# Editing a nanobody against a Campylobacter DUF4406 protein

The target, a DUF4406 domain-containing protein from Campylobacter (possibly one domain of it): MRIYIASPYEAMLKKGFSLDEVINEAKKGIKKAKNRFSGDDYIFFSPVIEFGKEHKDMPRDEVMNLCFKELSMCNIIYIPNLIQSKNSDGIKAEMEYAKNNSIKIISEI

The starting nanobody: QVQLQESGGGLVQAGGSLRLSCAASGNISGINYMGWYRQAPGKEREFVAGIFGGITNYADSVKGRFTISRDNAKNTVYLQMNSLKPEDTAVYYCAAFKYREYRFYWGQGTQVTVSS

The predicted pose of the binder on its target:
């Protein structure tokens, strides 16, 4: 099973958090996911870890398109309660996509 | 509002080809995703193929046989379906997504029937 770990990016940056702090928050999300989905049957994907530094200069719409492609290949979206998760426009959009694509939503927010 | 109009469905023999079209009209500004889904009788709707900007994605069951493409000038998405199998029989739905508005739009569907 592939699990997409939703994590705030732009919502944290707008509140004055550094990119390093955004990445550290995503790492907390991964740790929470691994505690919740234990065993060998899970593959975890964090868009912030995979795209956050290497694509920081890419137009936001293009980064989001890459994120939605990866989400489309996942069985579950996990939404841990992280800094600014409740205020993230990206997470709201990922949830709406998941609802319309039979991707199971497991949310702490 | 966005209106989606599918066309190109029909009856075809196994091994044959069909090309579906979906034209988007109305308030089409901000559509960042268009895709094809299908629903066979007694089954849940499933993803077939999608396009985010220029990035394509396919369900494993159709990879290598189906090709999605988009004509941005016409706001139209196409699904070229080759090497059709009876298992491809379904109602095919076009969808559009505006991620900034958190909103999905659906067409009414077009029937594809593949006879053995």
């Amino acid at each position: 099973m592939r699990i997409y770990i939703a994590s705030p990016y732009e919502a944290m940056l707008k509140k004055g958090f550094s990119l390093d702090e955004v990445i550290n928050e995503a790492k907390k999300g991964i740790k929470k996911a691994k505690n919740r989905f234990s065993g060998d049957d899970y593959i975890f994907f964090s868009p912030v870890i995979e795209f956050g530094k290497e694509h920081k200069d890419m137009p936001r719409d293009e980064v989001m398109n890459l994120c939605f492609k990866e989400l489309s290949m996942c069985n579950i979206i996990y939404i841990p309660n992280l800094i600014q998760s409740k205020n993230s426009d990206g997470i709201k959009a990922e949830m709406e996509y998941a609802k319309n694509n039979s991707i199971k939503i497991i949310s702490e927010i | 509002q966005v209106q989606l109009q599918e066309s190109g469905g029909g009856l075809v023999q196994a091994g044959g080809s069909l090309r579906l079209s979906c034209a988007a009209s109305g308030n089409i500004s901000g559509i960042n995703y268009m895709g094809w889904y299908r629903q066979a009788p007694g089954k849940e709707r499933e993803f077939v193929a999608g396009i985010f900007g220029g990035i394509t994605n396919y369900a494993d069951s159709v990879k290598g046989r189906f090709t999605i493409s988009r004509d941005n000038a016409k706001n139209t998405v196409y699904l070229q379906m080759n090497s059709l199998k009876p298992e491809d029989t379904a109602v095919y739905y076009c969808a559009a997504f505006k991620y900034r508005e958190y909103r999905f739009y659906w067409g009414q569907g077009t029937q594809v029937t593949v006879s053995s």

The site is mostly helical, spanning target residues R60 to M73 and D89 to S102. Nanobody aromatics cover the target's F68 and Y97, while CDR3 reaches its acidic D61 and D89. Numbering is sequential along each chain, not an antibody scheme.

All structures and binding effects here are a model's predictions, not measurements. Each mutant is built from and compared with the template, the best design so far.

## 1. F52→Y, Y99→F, Y102→R

Incorporating these edits is predicted to reduce affinity sharply, leaving no reliable binding mode. In the template, F52 (CDR2) lies against the target's N65, F68 and Y97, while CDR3's Y99 and Y102 hydrogen-bond to target D61 and D89. Phenylalanine cannot keep the D61 bond, but no edit can be blamed individually.

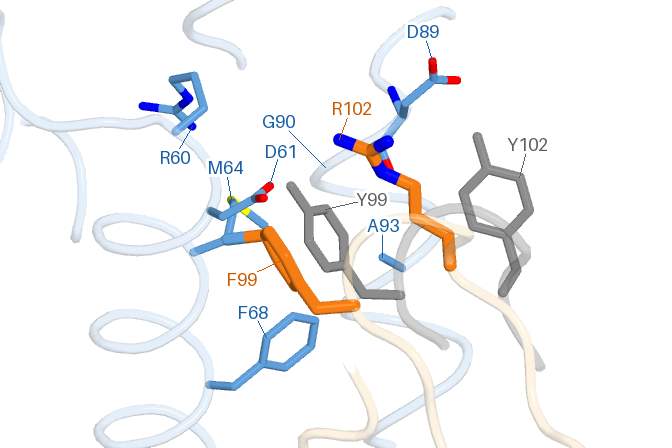
Y99→F and Y102→R near target D61, F68 and D89, with old side chains gray, new ones orange and target residues blue. Each close-up shows one of several predicted models, with close polar atoms joined by dashes; the text follows the consensus of the predictions, so the two can differ.

## 2. I55→F, N57→F, F104→H

Swap in these three and the nanobody ends up a far weaker predicted binder, with an uncertain pose. In CDR2, I55 rests on target N65, L66 and K69, and N57 only grazes the surface. CDR3's F104 covers target Y97 and N100. Crowding in CDR2 or the more polar histidine could be responsible.

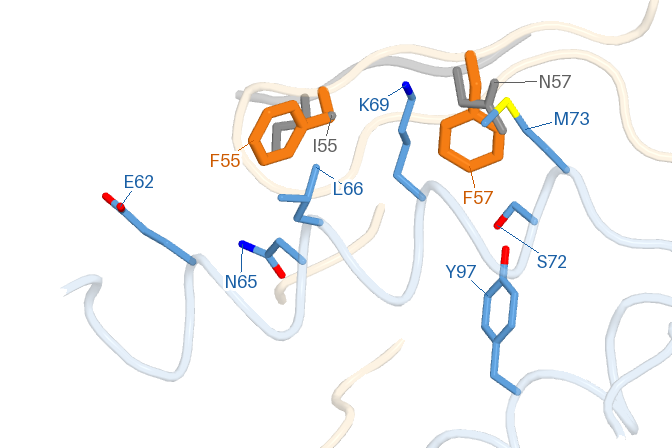
I55→F and N57→F near target N65, L66, K69 and S72.

## 3. F52→L, Y102→R, F104→N

Consider this trio, which greatly worsens modelled binding and yields no dependable placement. It removes the rings at 52 and 104, which both touch target Y97, and the one at 102, which lies along target K92, A93 and E96. Losing so much aromatic surface is a plausible cause.

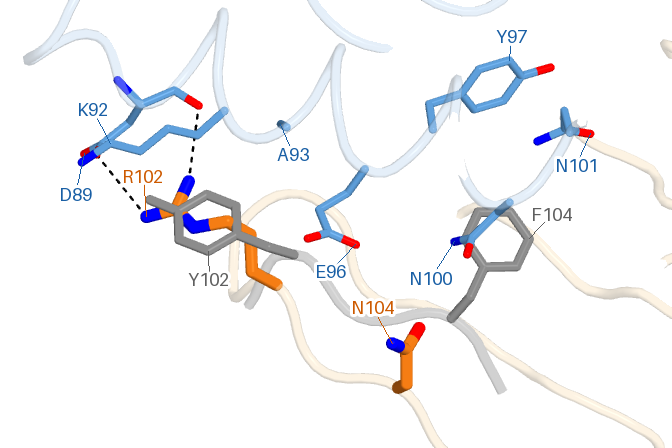
Y102→R and F104→N near target D89, E96, Y97 and N100.

## 4. Y33→Q, F97→M, R103→G

Incorporating these edits is expected to cut affinity steeply, and the model cannot place the mutant with confidence. CDR1's Y33 leans on target Y97, and CDR3's F97 meets target F68, E96 and Y97. Binder R103 hardly reaches the target, though glycine there could loosen the loop. The effects cannot be separated.

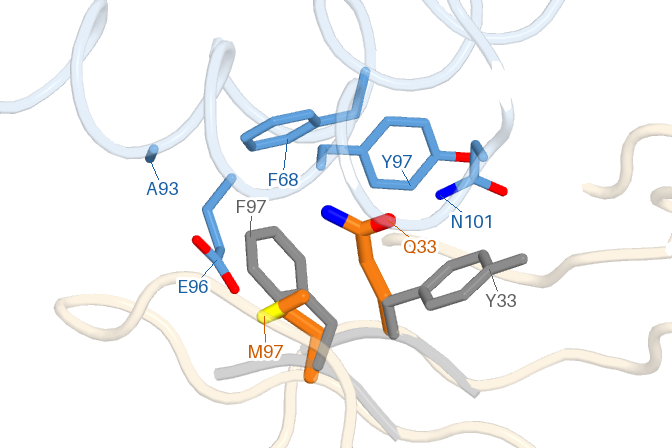
F97→M and Y33→Q, laid onto the template's pose, near target F68, E96 and Y97.

## 5. I55→E

Swap in I55→E and predicted binding is weaker. Glutamate forms a salt bridge with target K69 but gives up isoleucine's contacts with N65 and L66. An exposed charge pair probably does not repay the lost nonpolar packing.

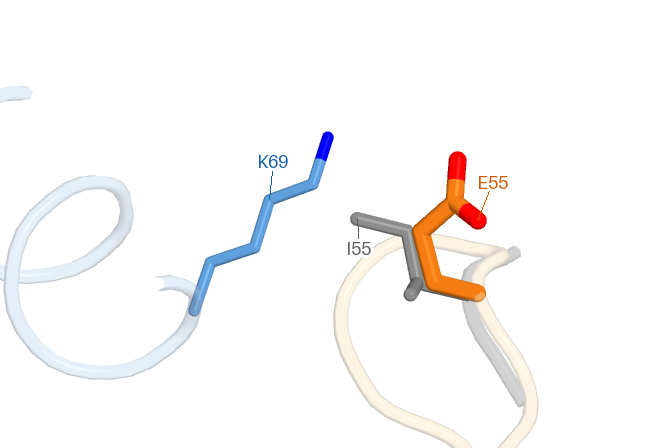
I55→E beside target K69, with the old binder laid onto the new pose.

## 6. N32→D

Consider N32→D in CDR1, which makes computed binding much worse. Asparagine hydrogen-bonds to target N65, whereas aspartate, whose side chain cannot donate a hydrogen bond, only brushes it. Binder F97 gains target A93, but I55 loses target N65 and framework W106 loses its bond to target N100. The small edit seems to unsettle the wider interface.

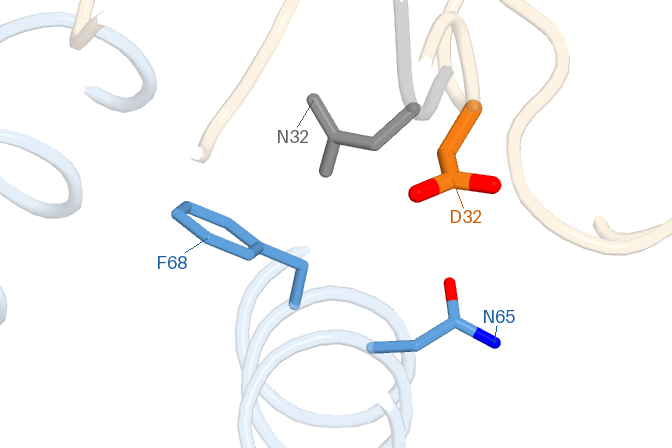
N32→D near target N65 and F68.

## 7. Y99→R

Incorporating Y99→R is predicted to boost affinity. The hydrogen bond to target D61 becomes a salt bridge, and arginine's long stem keeps contact with target M64 and F68. Binder F97 picks up target A93, which tyrosine used to touch. Adding charge pairing while retaining packing likely explains the gain, and this mutant becomes the template.

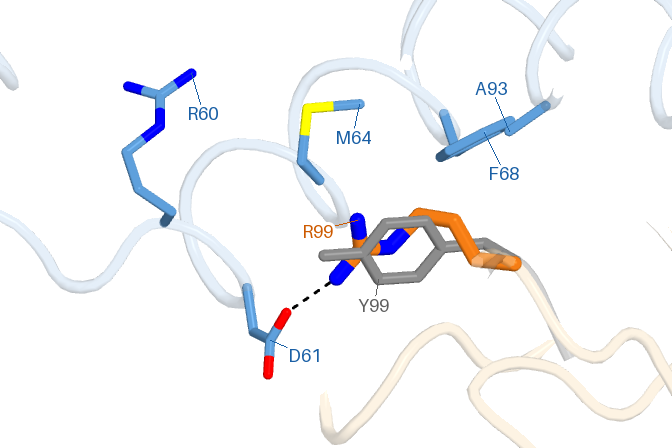
Y99→R near target D61, M64, F68 and A93.

## 8. F52→Y

Swap in F52→Y alone and the nanobody is expected to bind far more weakly, with no trustworthy pose. The phenylalanine sits among target N65, F68, K69 and Y97, where an extra hydroxyl may find neither room nor a partner. This edit could account for mutant 1's result by itself.

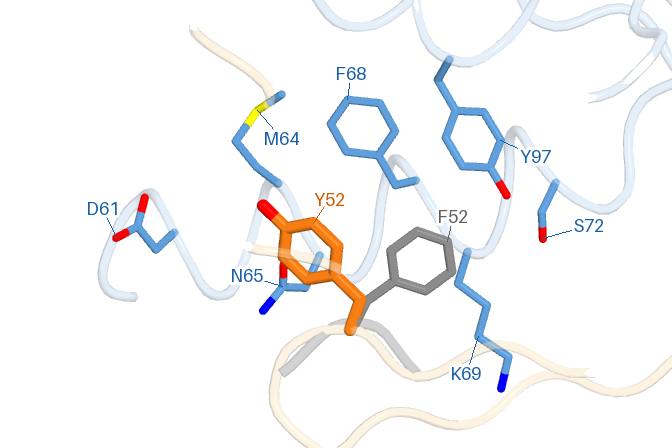
F52→Y, laid onto the template's pose, among target N65, F68, K69 and Y97.

## 9. R99→G

Consider R99→G, which severely worsens predicted binding. The salt bridge to target D61 and the packing against M64 and F68 vanish, leaving a glancing touch on A93. Position 99 apparently needs a substantial side chain to fill this space.

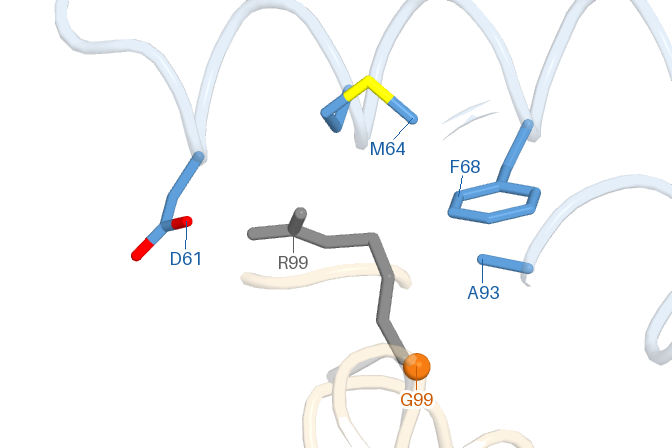
R99→G near target D61, M64, F68 and A93.

## 10. F97→W

Incorporating F97→W is predicted to lower affinity greatly, and no convincing complex emerges. The binder's phenylalanine is enclosed by target F68, A93, E96 and Y97. Tryptophan's double ring is probably too large for that space.

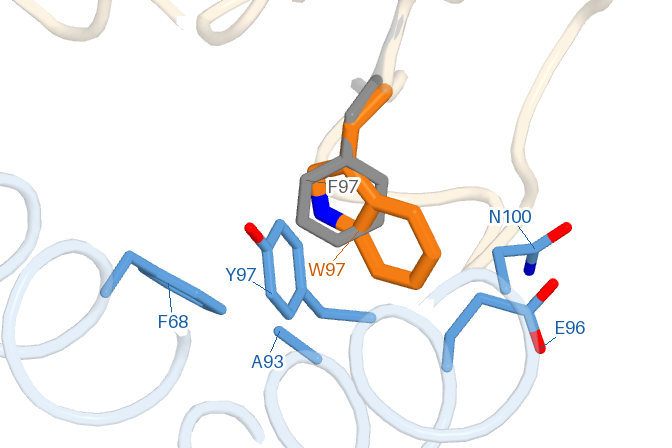
F97→W, laid onto the template's pose, among target F68, A93, E96 and Y97.

## 11. G53→S, F97→W, R99→Y

Swap in these edits and the modelled binder is much weaker, its placement unresolved. Serine adds bulk in CDR2 where glycine skims target N65, and tyrosine gives up the charge that pairs with target D61. F97→W has this outcome on its own, so we learn little about the other two.

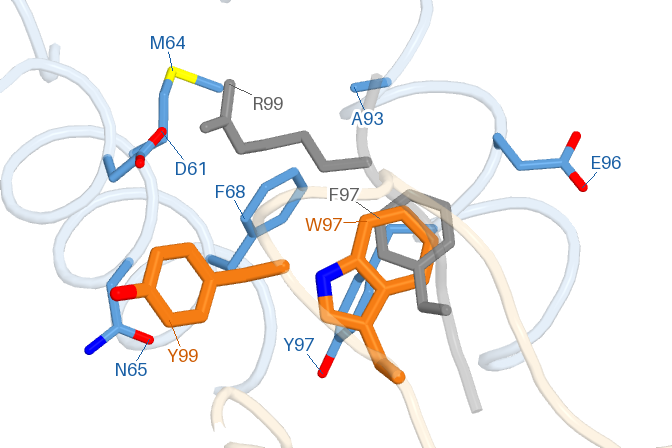
F97→W and R99→Y near target D61, M64, F68 and Y97.

## 12. R99→P, R100→G, F104→D

Consider this CDR3 set, which heavily worsens expected binding and leaves the pose in doubt. It removes both arginines that pair with target D61 and puts an acid where a ring covered target Y97 and N100. Proline and glycine may also reshape the loop.

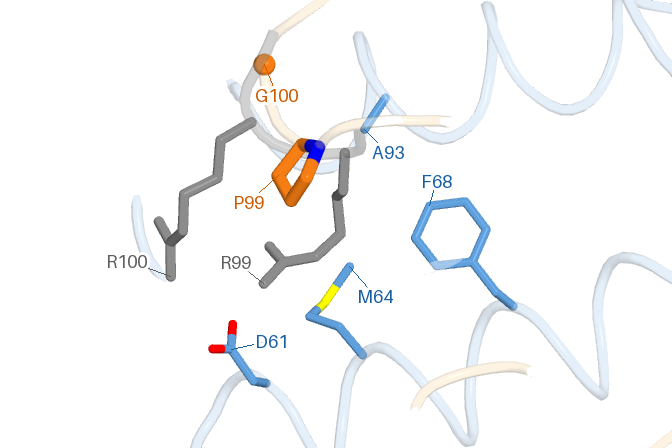
R99→P and R100→G, laid onto the template's pose, near target D61, M64 and F68.

## 13. I55→W

Incorporating I55→W is predicted to raise affinity. Tryptophan touches target N65, L66 and K69, just as isoleucine does, and binder F52 gains target S72. The broad ring presumably covers more of the leucine and the lysine's nonpolar stem, consistent with glutamate's poorer showing here. W55 joins R99 in the template.

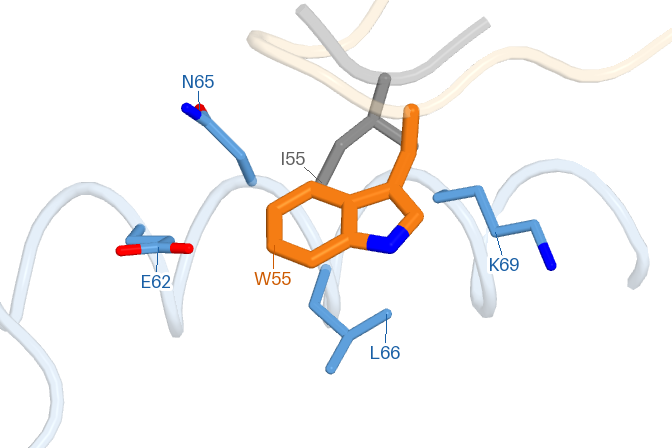
I55→W against target N65, L66 and K69.

## 14. W55→L, N57→Y, Y102→R

Swap in these three and predicted binding ends up far weaker. Leucine keeps tryptophan's partners with a smaller surface. Tyrosine 57 trades a hydrogen bond to target S72 for packing against S72 and M73, and binder F52 loses its S72 contact. Arginine 102 drops the hydrogen bond to target D89 and sits near the like-charged K92. Any of these may contribute.

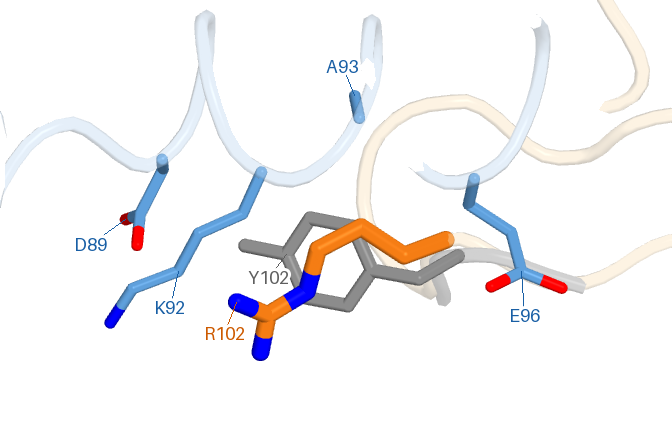
Y102→R near target D89, K92, A93 and E96.

## 15. R99→Y, Y102→R, R103→Q

Consider this combination, which improves predicted binding. Tyrosine 99 gives up the salt bridge to target D61 and contact with A93, but still lies against M64 and F68 and hydrogen-bonds to N65. Arginine 102 now forms a salt bridge with target D89 while resting along K92, A93 and E96. Glutamine 103 makes no lasting contact, where arginine grazed target E96.

Y102→R also appears in mutants 1, 3 and 14, so its value may depend on the accompanying edits. None of the three earns the credit alone, and all enter the template.

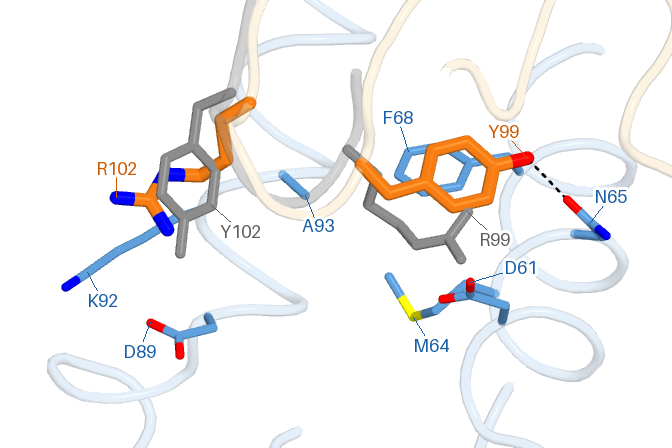
R99→Y and Y102→R near target D61, N65, F68, D89 and K92.

## 16. F97→M

Incorporating F97→M is predicted to leave affinity about the same. Methionine keeps the contacts with target F68, A93, E96 and Y97, suggesting that nonpolar fit matters more here than aromaticity. The template retains F97.

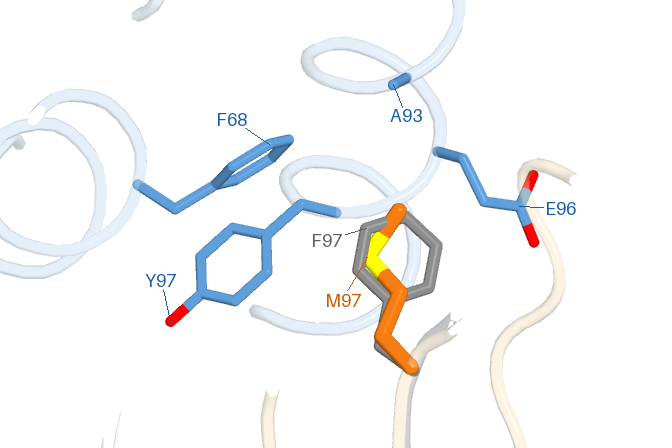
F97→M among target F68, A93, E96 and Y97.

## What the predictions favor

The best design is mutant 15: QVQLQESGGGLVQAGGSLRLSCAASGNISGINYMGWYRQAPGKEREFVAGIFGGWTNYADSVKGRFTISRDNAKNTVYLQMNSLKPEDTAVYYCAAFKYRERQFYWGQGTQVTVSS

It differs from the start by I55→W, Y102→R and R103→Q, with position 99 back at tyrosine. It is predicted to bind far better, through a confidently modelled interface.

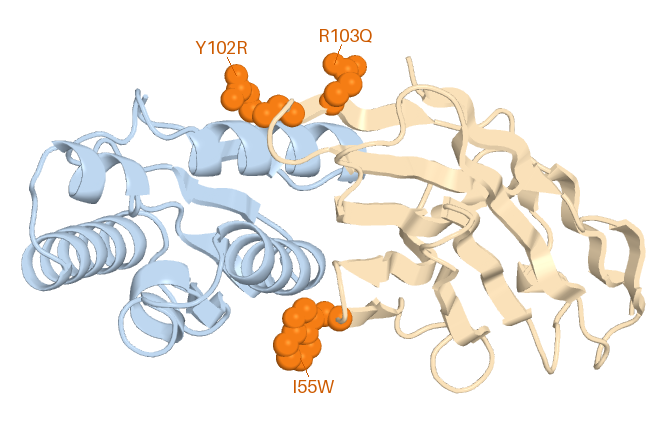
The final complex, with the target pale blue, the nanobody pale orange and side chains that differ from the start as orange spheres.

The predictions favor a close-fitting nonpolar center over target F68 and Y97: phenylalanine at binder position 52 and phenylalanine or methionine at 97, flanked by Y33 and F104. Binder position 55 prefers a broad ring over target L66 and K69. Position 99 suits a large side chain that both packs and makes a polar bond, as arginine and tyrosine do.

Around this center, binder R100 and R102 pair with target D61 and D89, and binder N57, Y37 and W106 hydrogen-bond to target S72, N101 and N100, respectively. These contacts belong to the best model, though no single edit tests them.

The predictions argue against tyrosine at binder position 52, tryptophan at 97, glycine at 99, aspartate at 32, and trading the packing at 55 for a salt bridge.